# Minibinder variants against a Xanthomonadaceae DsbD domain protein

The target is a protein-disulfide reductase DsbD domain-containing protein from Xanthomonadaceae.

Target sequence: MKSLSRWIARCALLTAPLFVAPPPAQAAVTEADLLPVDQAFTPSATANSRESIALSWKIAPGYYLYRHRISVKSGQGFTAGELALPEGESKHDEFFGQVQIYRKQLQATLAGKAEPSLQTAVLQVQYQGCADAGVCYPPQRREIRVSLPNAQGGGAAALRIGQAHADLAP

Starting binder sequence: DDEEFERKMKKVRRFYRRQRRRGKLKGVTEKSFLLIYREYIEVYRRAESEEERERLIEEFGRIMFRKADAELKERLRRLLRRFFQ

Modelled complex:
């Protein structure tokens, strides 16, 4: 009855709780100054082409965005298609359960189609994020205006060159 | 005006302190609660439908409180509408 293996097994059971990661800093005692939402999460957009818009979020240290809370709607003249979001970091979240999140920066691509004359795509971008202290901001909605490249590079470029040299033949 | 805004904010602080004493809040400091409340009233002001406003009330309750029943939801609705009535 006094085998060393039984004694070792009892000691091993006592060490199992030590591998439970402690919770991050206690949310109940968080006194960190929370950033204004636009400083915590800063969206931007640029056009890759008339069919593809690059969306980017700058995410402050100590903050994160929910993958499932990101969406985009477009205004007139631009028909939005698939929003390609990369795989995020897995997290168990008391508010939404098993989720994926983004930290530091998020880059996403919106597929779409612009009508030939459209110069600017207007996007309604939605997102939601939290501080690591366990405090979440409300869902955000931002209008982002994106300048589009010309529909006909060769033809449009020729017209612009002609207009620029209207006073003096090329 | 500034005086009316501060009077409304005093009521929000009293609401927070009562809920904290009753153990209803998640681990949230007064400063963080007020910062998030200010963000919520701004988004609530811009909401375009009653469905969106109700979602905001639900999410605010879920984020800030351990448990949200119908009584708490009605109090949160009044709290978020305070700056718009």
């Amino acid at each position: 009855m006094k085998s060393l293996s039984r004694w070792i097994a009892r000691c091993a059971l006592l060490t199992a709780p030590l591998f439970v990661a402690p919770p991050p800093a206690q949310a109940a005692v968080t006194e960190a100054d929370l950033l204004p939402v636009d400083q915590a999460f800063t969206p931007s957009a640029t056009a890759n082409s008339r069919e593809s818009i690059a969306l980017s979020w700058k995410i402050a240290p100590g903050y994160y965005l929910y993958r499932h809370r990101i969406s985009v709607k477009s205004g007139q003249g631009f028909t939005a298609g698939e929003l390609a979001l990369p795989e995020g970091e897995s997290k168990h979240d008391e508010f939404f359960g098993q989720v994926q999140i983004y930290r530091k920066q998020l880059q996403a691509t919106l597929a779409g189609k612009a009508e030939p004359s459209l110069q600017t795509a207007v996007l309604q971008v939605q997102y939601q994020g939290c501080a690591d202290a366990g405090v979440c901001y409300p869902p955000q909605r931002r209008e982002i205006r994106v300048s589009l490249p010309n529909a006909q590079g060769g033809g449009a470029a020729a017209l612009r060159i002609g207009q620029a040299h209207a006073d003096l033949a090329p | 005006d500034d005086e009316e805004f501060e009077r409304k904010m005093k009521k929000v602080r009293r609401f927070y302190r009562r809920q904290r004493r009753r153990g209803k809040l998640k681990g949230v400091t007064e400063k963080s609660f007020l910062l998030i409340y200010r963000e919520y009233i701004e988004v609530y002001r811009r909401a375009e439908s009653e469905e969106e406003r109700e979602r905001l009330i639900e999410e605010f309750g879920r984020i800030m409180f351990r448990k949200a029943d119908a009584e708490l939801k009605e109090r949160l609705r009044r709290l978020l509408r305070r700056f718009f009535q």

Every structure and every verdict on binding here comes from computation, not measurement.

## p.Val43Glu and p.Arg62Met

The binder variant with p.Val43Glu and p.Arg62Met ranks worse than the starting design. In helix 2, Glu43 keeps valine's contact with target Pro138 and adds a salt bridge to target Arg141. In helix 3, Met62 rests on target Phe95, which arginine only grazes. These apparent gains do not explain the result, though placing a charge against proline's nonpolar ring may be costly.

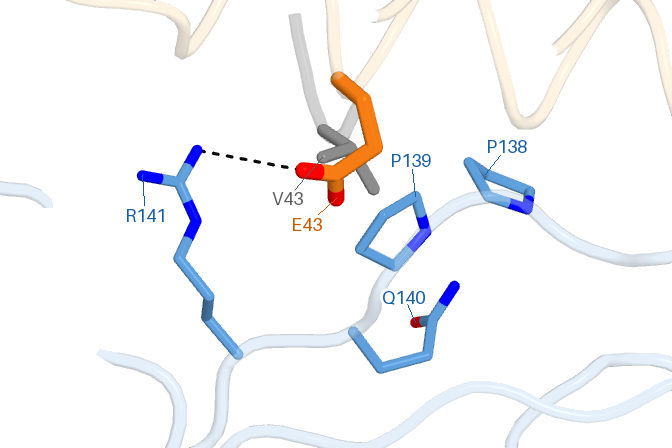
Close-up of p.Val43Glu, with the old side chain in gray, the new one in orange, and target residues including Pro138 and Arg141 in blue. Each close-up shows one of several predicted models, with close polar atoms joined by dashes; the text counts only contacts that most of the models share.

## p.Gly27Lys and p.Ser32Leu

Together, p.Gly27Lys and p.Ser32Leu are predicted to be strongly damaging. Lys27, in a binder loop, gains only a faint contact with target Val29. Leu32 in helix 2 meets target Leu34 as serine does, while binder Glu39 loses target Val37. Reduced loop flexibility or extra bulk at position 32 could be responsible.

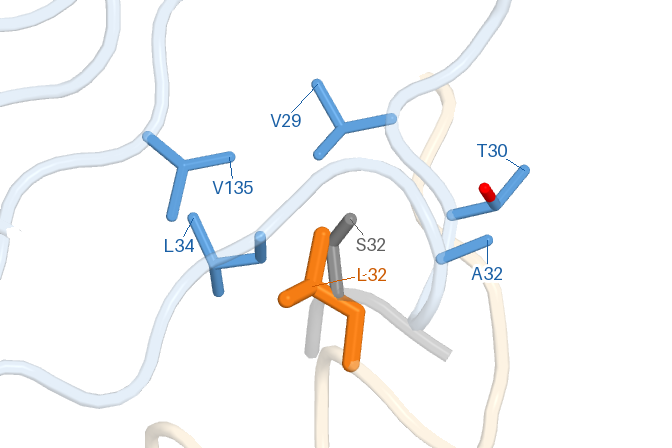
The p.Ser32Leu mutation, with target Val29, Leu34 and Val135.

## p.Ile36Phe and p.Glu59Arg

Combining p.Ile36Phe with p.Glu59Arg ranks far worse. In the starting binder, Ile36 of helix 2 nestles among target Leu34, Val135 and Tyr137, while Glu59 of helix 3 pairs with target Arg69 and hydrogen-bonds to target Gln128. The variant cannot be placed reliably, so crowding by phenylalanine and repulsion between arginines are only possibilities.

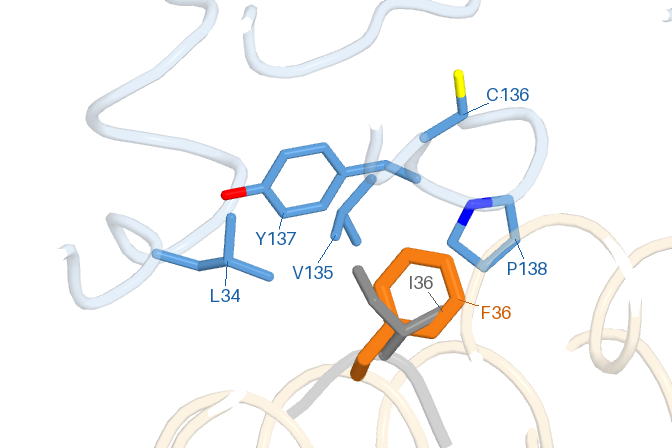
The p.Ile36Phe mutation, with target Leu34, Val135 and Tyr137.

## p.Tyr40Met and p.Glu59Val

The mutations p.Tyr40Met and p.Glu59Val are predicted to destabilize the complex severely. They remove the helix 2 aromatic ring that lies against target Pro138 and the carboxylate that engages target Arg69 and Gln128. Either loss could matter, but the binding geometry is too uncertain to show what the replacements do.

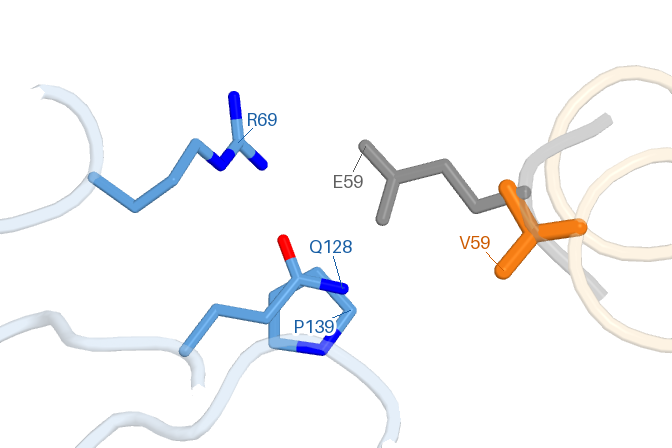
View of p.Glu59Val and target Arg69, Gln128 and Pro139.

## p.Thr29Leu and p.Arg46Trp

With p.Thr29Leu and p.Arg46Trp, the binder ranks worse. Loop residue 29 loses its contact with target Glu31. In helix 2, Trp46 removes a positive charge near target Arg142 and forms a backbone hydrogen bond with target Arg141. The binder shifts, gaining contacts with target Cys136 and Phe95 but breaking the bond from its Glu59 to target Gln128. The losses apparently outweigh any relief from repulsion.

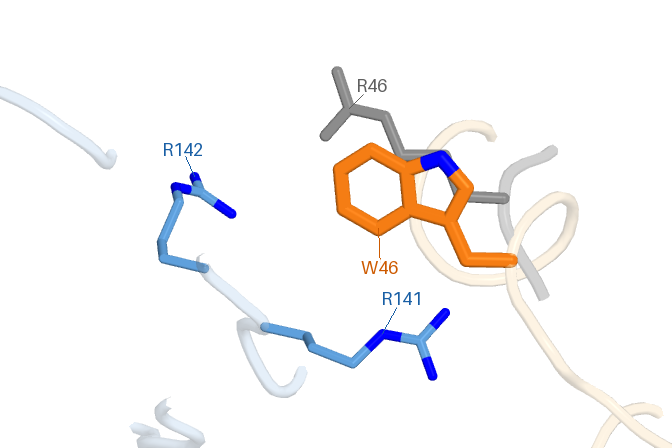
View of p.Arg46Trp and target Arg141 and Arg142.

## p.Ile36Ala and p.Tyr40Trp

The pairing of p.Ile36Ala and p.Tyr40Trp is predicted to be highly damaging. Binder Trp40 keeps target Pro138, adds target Tyr137 and hydrogen-bonds to the backbone of target Cys136. Binder Ala36, however, scarcely reaches target Leu34 and Val135 and loses Tyr137. Leaving this hydrophobic patch underfilled is the likelier cause.

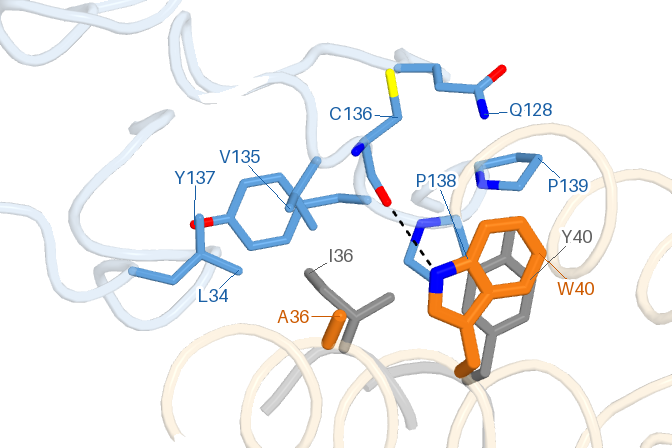
Both p.Ile36Ala and p.Tyr40Trp, with target Leu34 and Val135 through Pro139.

## p.Leu35Thr and p.Glu48Leu

The variant with p.Leu35Thr and p.Glu48Leu ranks far better and becomes the best design so far, so both mutations carry forward. Thr35 in helix 2 keeps target Leu34 but gives up Tyr137. In the loop after that helix, Leu48 lies against target Arg141, which glutamate hardly contacts. Arginine offers a hydrocarbon stem as well as a charge, which may suit leucine, although neither mutation is tested alone.

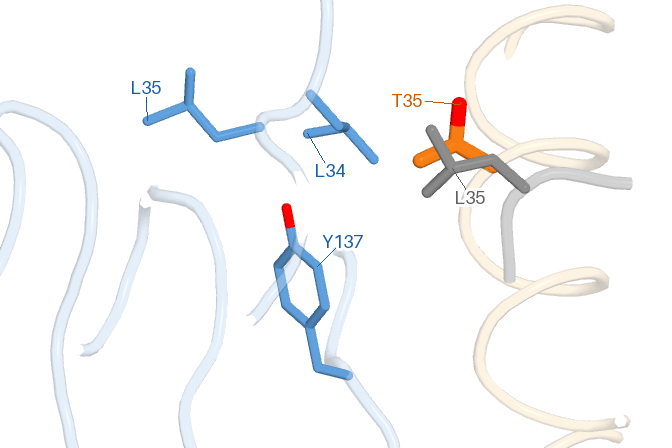
Close-up of p.Leu35Thr with target Leu34, Leu35 and Tyr137.

## p.Ile36Leu and p.Ile63Phe

Relative to the new best design, p.Ile36Leu and p.Ile63Phe are predicted to destabilize the complex. Both positions keep their target partners: Leu34, Val135 and Tyr137 for residue 36, and Phe95 and Cys136 for residue 63 in helix 3. Yet the binder moves, separating its Leu48 from target Arg141 and its Glu59 from target Phe95. Side-chain shape therefore seems to matter even when hydrophobicity is preserved.

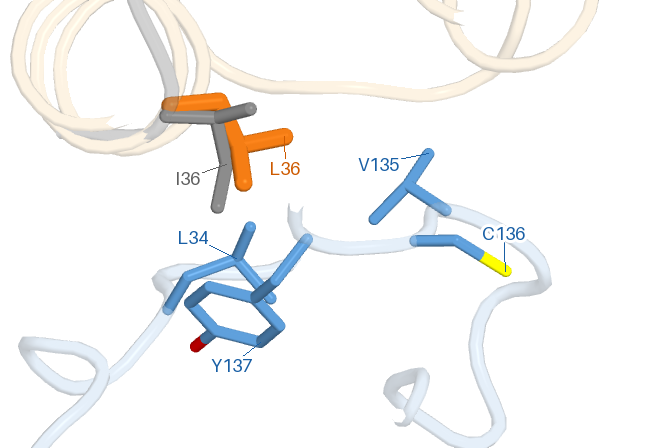
The p.Ile36Leu mutation with target Leu34, Val135 and Tyr137, the old binder overlaid on the new pose.

## p.Val43Lys and p.Leu48Met

Introducing p.Val43Lys and p.Leu48Met gives a variant that ranks far worse. Binder Val43 and Leu48 previously cover target Pro138 and Arg141 respectively, and their replacements yield no trustworthy arrangement. As with glutamate earlier, a charge at position 43 may be a poor match for proline.

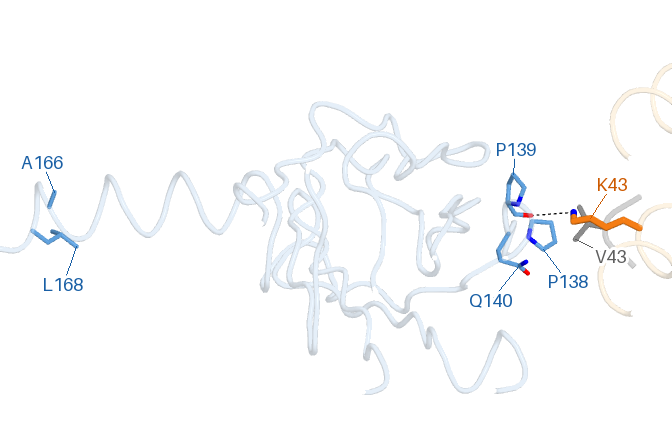
Close-up of p.Val43Lys with target Pro138, Pro139 and Gln140.

## p.Leu48Ala and p.Glu59Asp

The combination of p.Leu48Ala and p.Glu59Asp is predicted to be damaging. Binder Ala48 loses target Arg141, and binder Asp59 loses target Arg69, Phe95 and Gln128. Aspartate has glutamate's charge but is one carbon shorter, suggesting that charge is of little use here without reach.

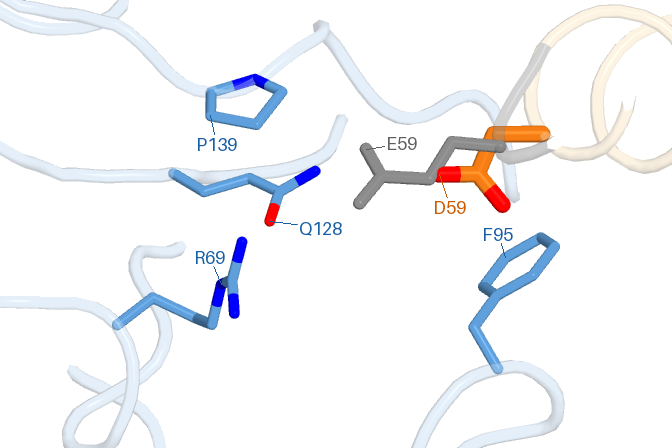
View of p.Glu59Asp and target Arg69, Phe95, Gln128 and Pro139.

## p.Leu48Gln and p.Leu56Phe

A large destabilization is predicted for p.Leu48Gln with p.Leu56Phe. Binder Gln48 lets go of target Arg141, while Phe56 in helix 3 retains leucine's contact with target Pro139. The binder repositions, gaining hydrogen bonds to target Asp33, Leu34 and Cys136, but its Thr35 leaves target Leu34 and its Glu59 leaves target Phe95 and Gln128. The added bonds apparently cannot offset the lost packing.

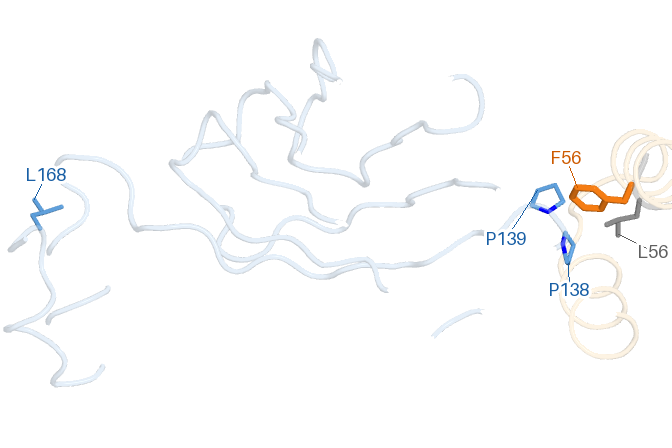
The p.Leu56Phe mutation, with target Pro138, Pro139 and Leu168.

## p.Ile36Val and p.Glu59Asp

Carrying p.Ile36Val and p.Glu59Asp, the binder ranks far worse. Its Val36 only skims the patch that isoleucine fills, and its Asp59 retains target Phe95 but not Arg69 or Gln128. Binder Leu48 also loses target Arg141, and binder Arg62 loses a hydrogen bond to the target Phe95 backbone. Shortening both side chains probably loosens the fit of both helices.

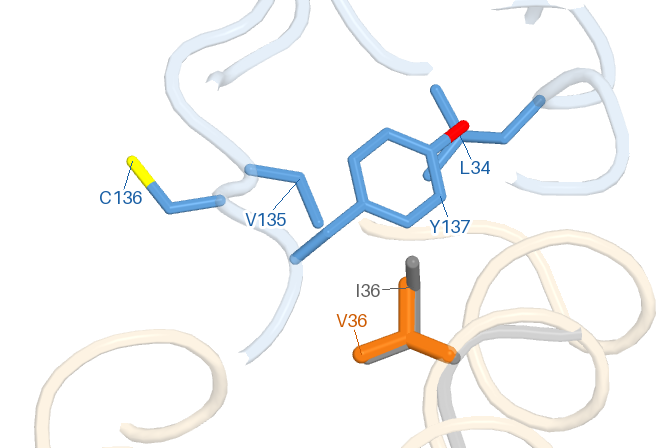
The p.Ile36Val mutation with target Leu34 and Val135 through Tyr137, the old binder overlaid on the new pose.

## p.Gly27Gln and p.Arg46Pro

The mutations p.Gly27Gln and p.Arg46Pro are predicted to be severely damaging. Neither original residue has much contact with the target, and the variant has no dependable placement, so contacts offer no explanation. Proline may disrupt helix 2, or the loop may need glycine's flexibility.

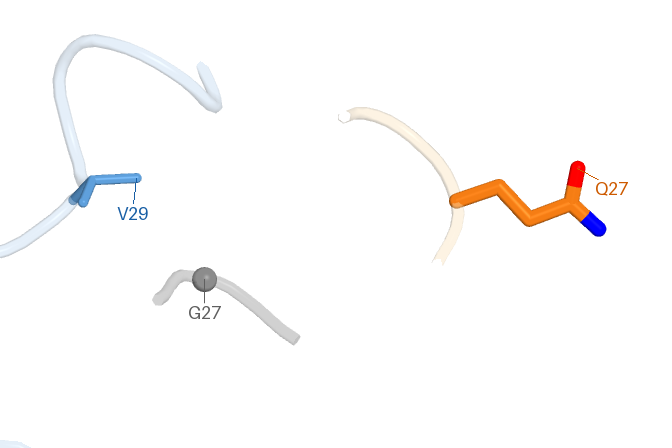
The p.Gly27Gln mutation with target Val29, the variant overlaid on the earlier design's pose.

## p.Leu48Trp and p.Glu52Ala

The variant combining p.Leu48Trp and p.Glu52Ala ranks far worse. Binder Trp48 still lies against target Arg141, and residue 52 in helix 3 has no persistent target contact before or after. The contacts leave this large drop unexplained.

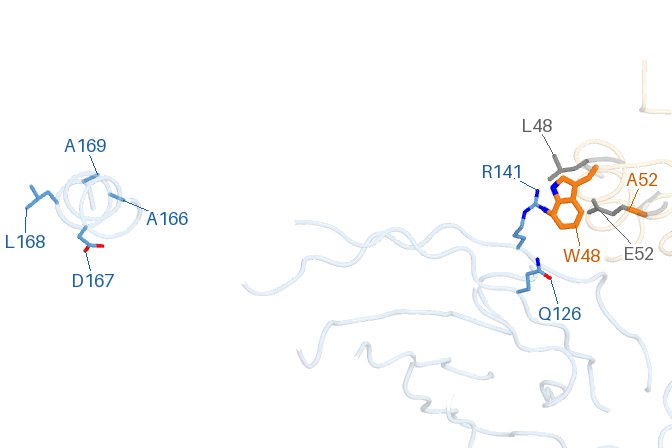
Both p.Leu48Trp and p.Glu52Ala, with target Gln126, Arg141 and Ala166 through Ala169.

## p.Lys26Arg and p.Met64Gly

Together, p.Lys26Arg and p.Met64Gly are predicted to be advantageous, and both join the best design so far. Loop residue 26 gives up a faint contact with target Glu94. At the end of helix 3, where methionine only brushes target Val135, Gly64 forms a backbone-to-backbone hydrogen bond with target Cys136.

The binder shifts, and its Thr29, Ser32 and Tyr40 gain hydrogen bonds to target Asp33, the Leu34 backbone and the Cys136 backbone respectively. Binder Thr35 and Leu48 lose their packing against target Leu34 and Arg141. Removing a side chain may let the main chains approach more closely, though glycine's contribution is not isolated.

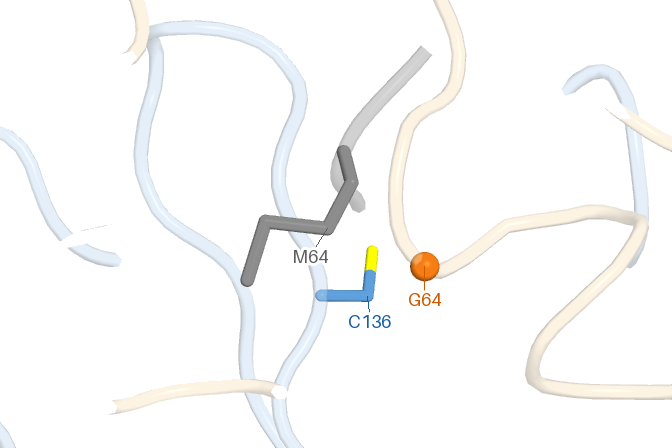
The p.Met64Gly mutation with target Cys136, the old binder overlaid on the new pose.

## p.Tyr40Trp and p.Arg66Pro

Against this updated design, p.Tyr40Trp with p.Arg66Pro ranks worse. Binder Trp40 preserves tyrosine's contacts and adds target Pro139. In the loop after helix 3, Pro66 sits against target Phe95, Val135 and Cys136, but forfeits arginine's salt bridge to target Asp93 and its hydrogen bonds to target Tyr66 and the Gly134 backbone. Hydrogen bonds from binder Thr29, Ser32 and Glu59 also disappear. Proline, lacking both a charge and a backbone NH, is the likelier liability.

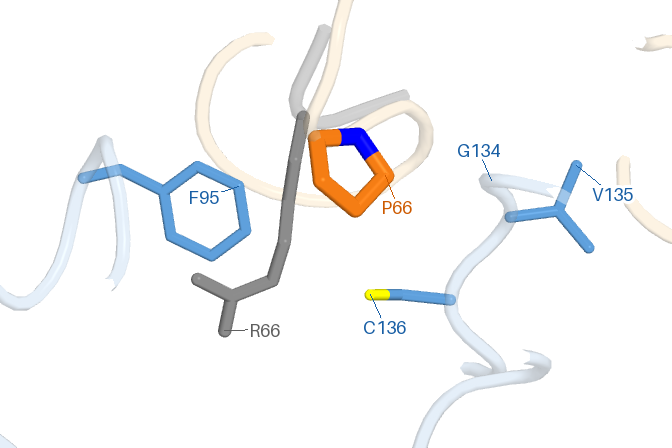
The p.Arg66Pro mutation with target Phe95 and Gly134 through Cys136, the old binder overlaid on the new pose.

## p.Val28Tyr and p.Arg46Glu

Adding p.Val28Tyr and p.Arg46Glu is predicted to destabilize the complex greatly. In the binder loop, Tyr28 makes firmer contact with target Val135 than valine does and hydrogen-bonds to the target Gly134 backbone. Binder Glu46 removes the like charge near target Arg142 and grazes Arg141. These changes look helpful and do not account for the outcome.

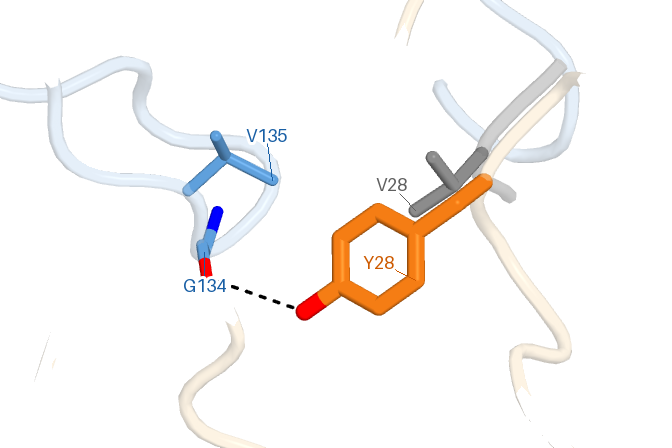
Close-up of p.Val28Tyr with target Gly134 and Val135.

## p.Thr35Leu and p.Glu59Met

The mutations p.Thr35Leu and p.Glu59Met are predicted to stabilize the complex, and both are kept. Binder Leu35, the starting residue restored, makes only light contacts. Binder Met59 trades glutamate's salt bridge and hydrogen bond for packing across target Phe95, Gln128 and Pro139. Binder Arg62 and Lys73 also engage target Glu94.

In exchange, binder Arg55 approaches the like-charged target Arg69, and binder Glu52, Ile63 and Arg66 lose contacts with target Arg141, Phe96 and Cys136 respectively. A long, flexible, uncharged side chain may suit position 59, though the credit belongs to the pair.

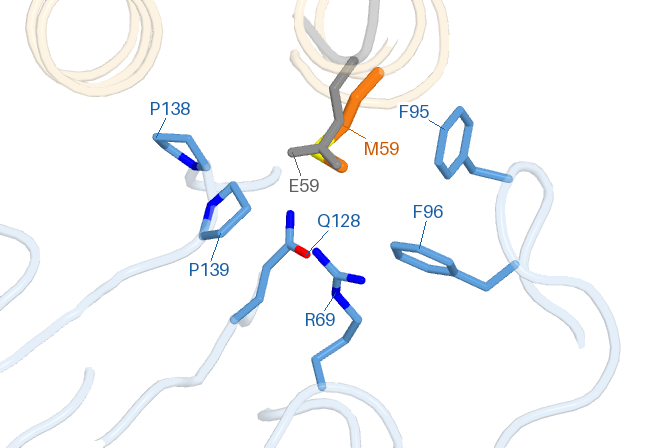
View of p.Glu59Met and target Arg69, Phe95, Gln128 and Pro139.

## The final design and what the target wants

The last variant is the best overall and ranks far better than the start, from which it differs by p.Lys26Arg, p.Glu48Leu, p.Glu59Met and p.Met64Gly.

Final binder sequence: DDEEFERKMKKVRRFYRRQRRRGKLRGVTEKSFLLIYREYIEVYRRALSEEERERLIEMFGRIGFRKADAELKERLRRLLRRFFQ

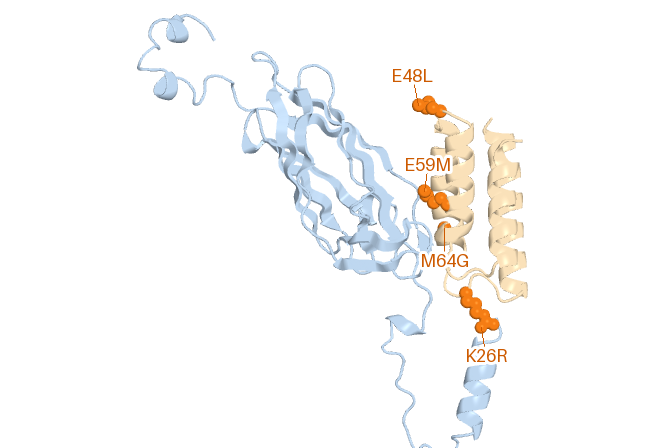
The whole final complex, with the target in pale blue, the binder in pale orange and side chains that differ from the start as orange spheres.

Because every variant pairs two mutations, preferences at single positions are inferences. The predictions favor closely fitted hydrophobic cover over target Leu34 and Val135 through Pro139. Binder Ile36, Tyr40 and Val43 supply it from helix 2, while Met59 and Ile63 extend it to target Phe95. Position 59 appears to need reach without positive charge: designs with methionine or glutamate fare better than those with aspartate, valine or arginine.

Around this core, the predictions favor polar anchors: binder Thr29 and Ser32 bonding to target Asp33 and Leu34, Gly64 meeting the target Cys136 backbone, and Arg66 engaging target Tyr66, Asp93 and Gly134. Leucine is the best-supported choice at binder position 48, although its contact with target Arg141 does not persist.

In the binder, the predictions argue against resizing or reshaping Ile36, charging position 43, replacing Gly27 or Arg46, and putting proline at 66. Several variants gain hydrogen bonds or a salt bridge yet rank worse, so a new contact is best judged alongside what the rest of the interface gives up.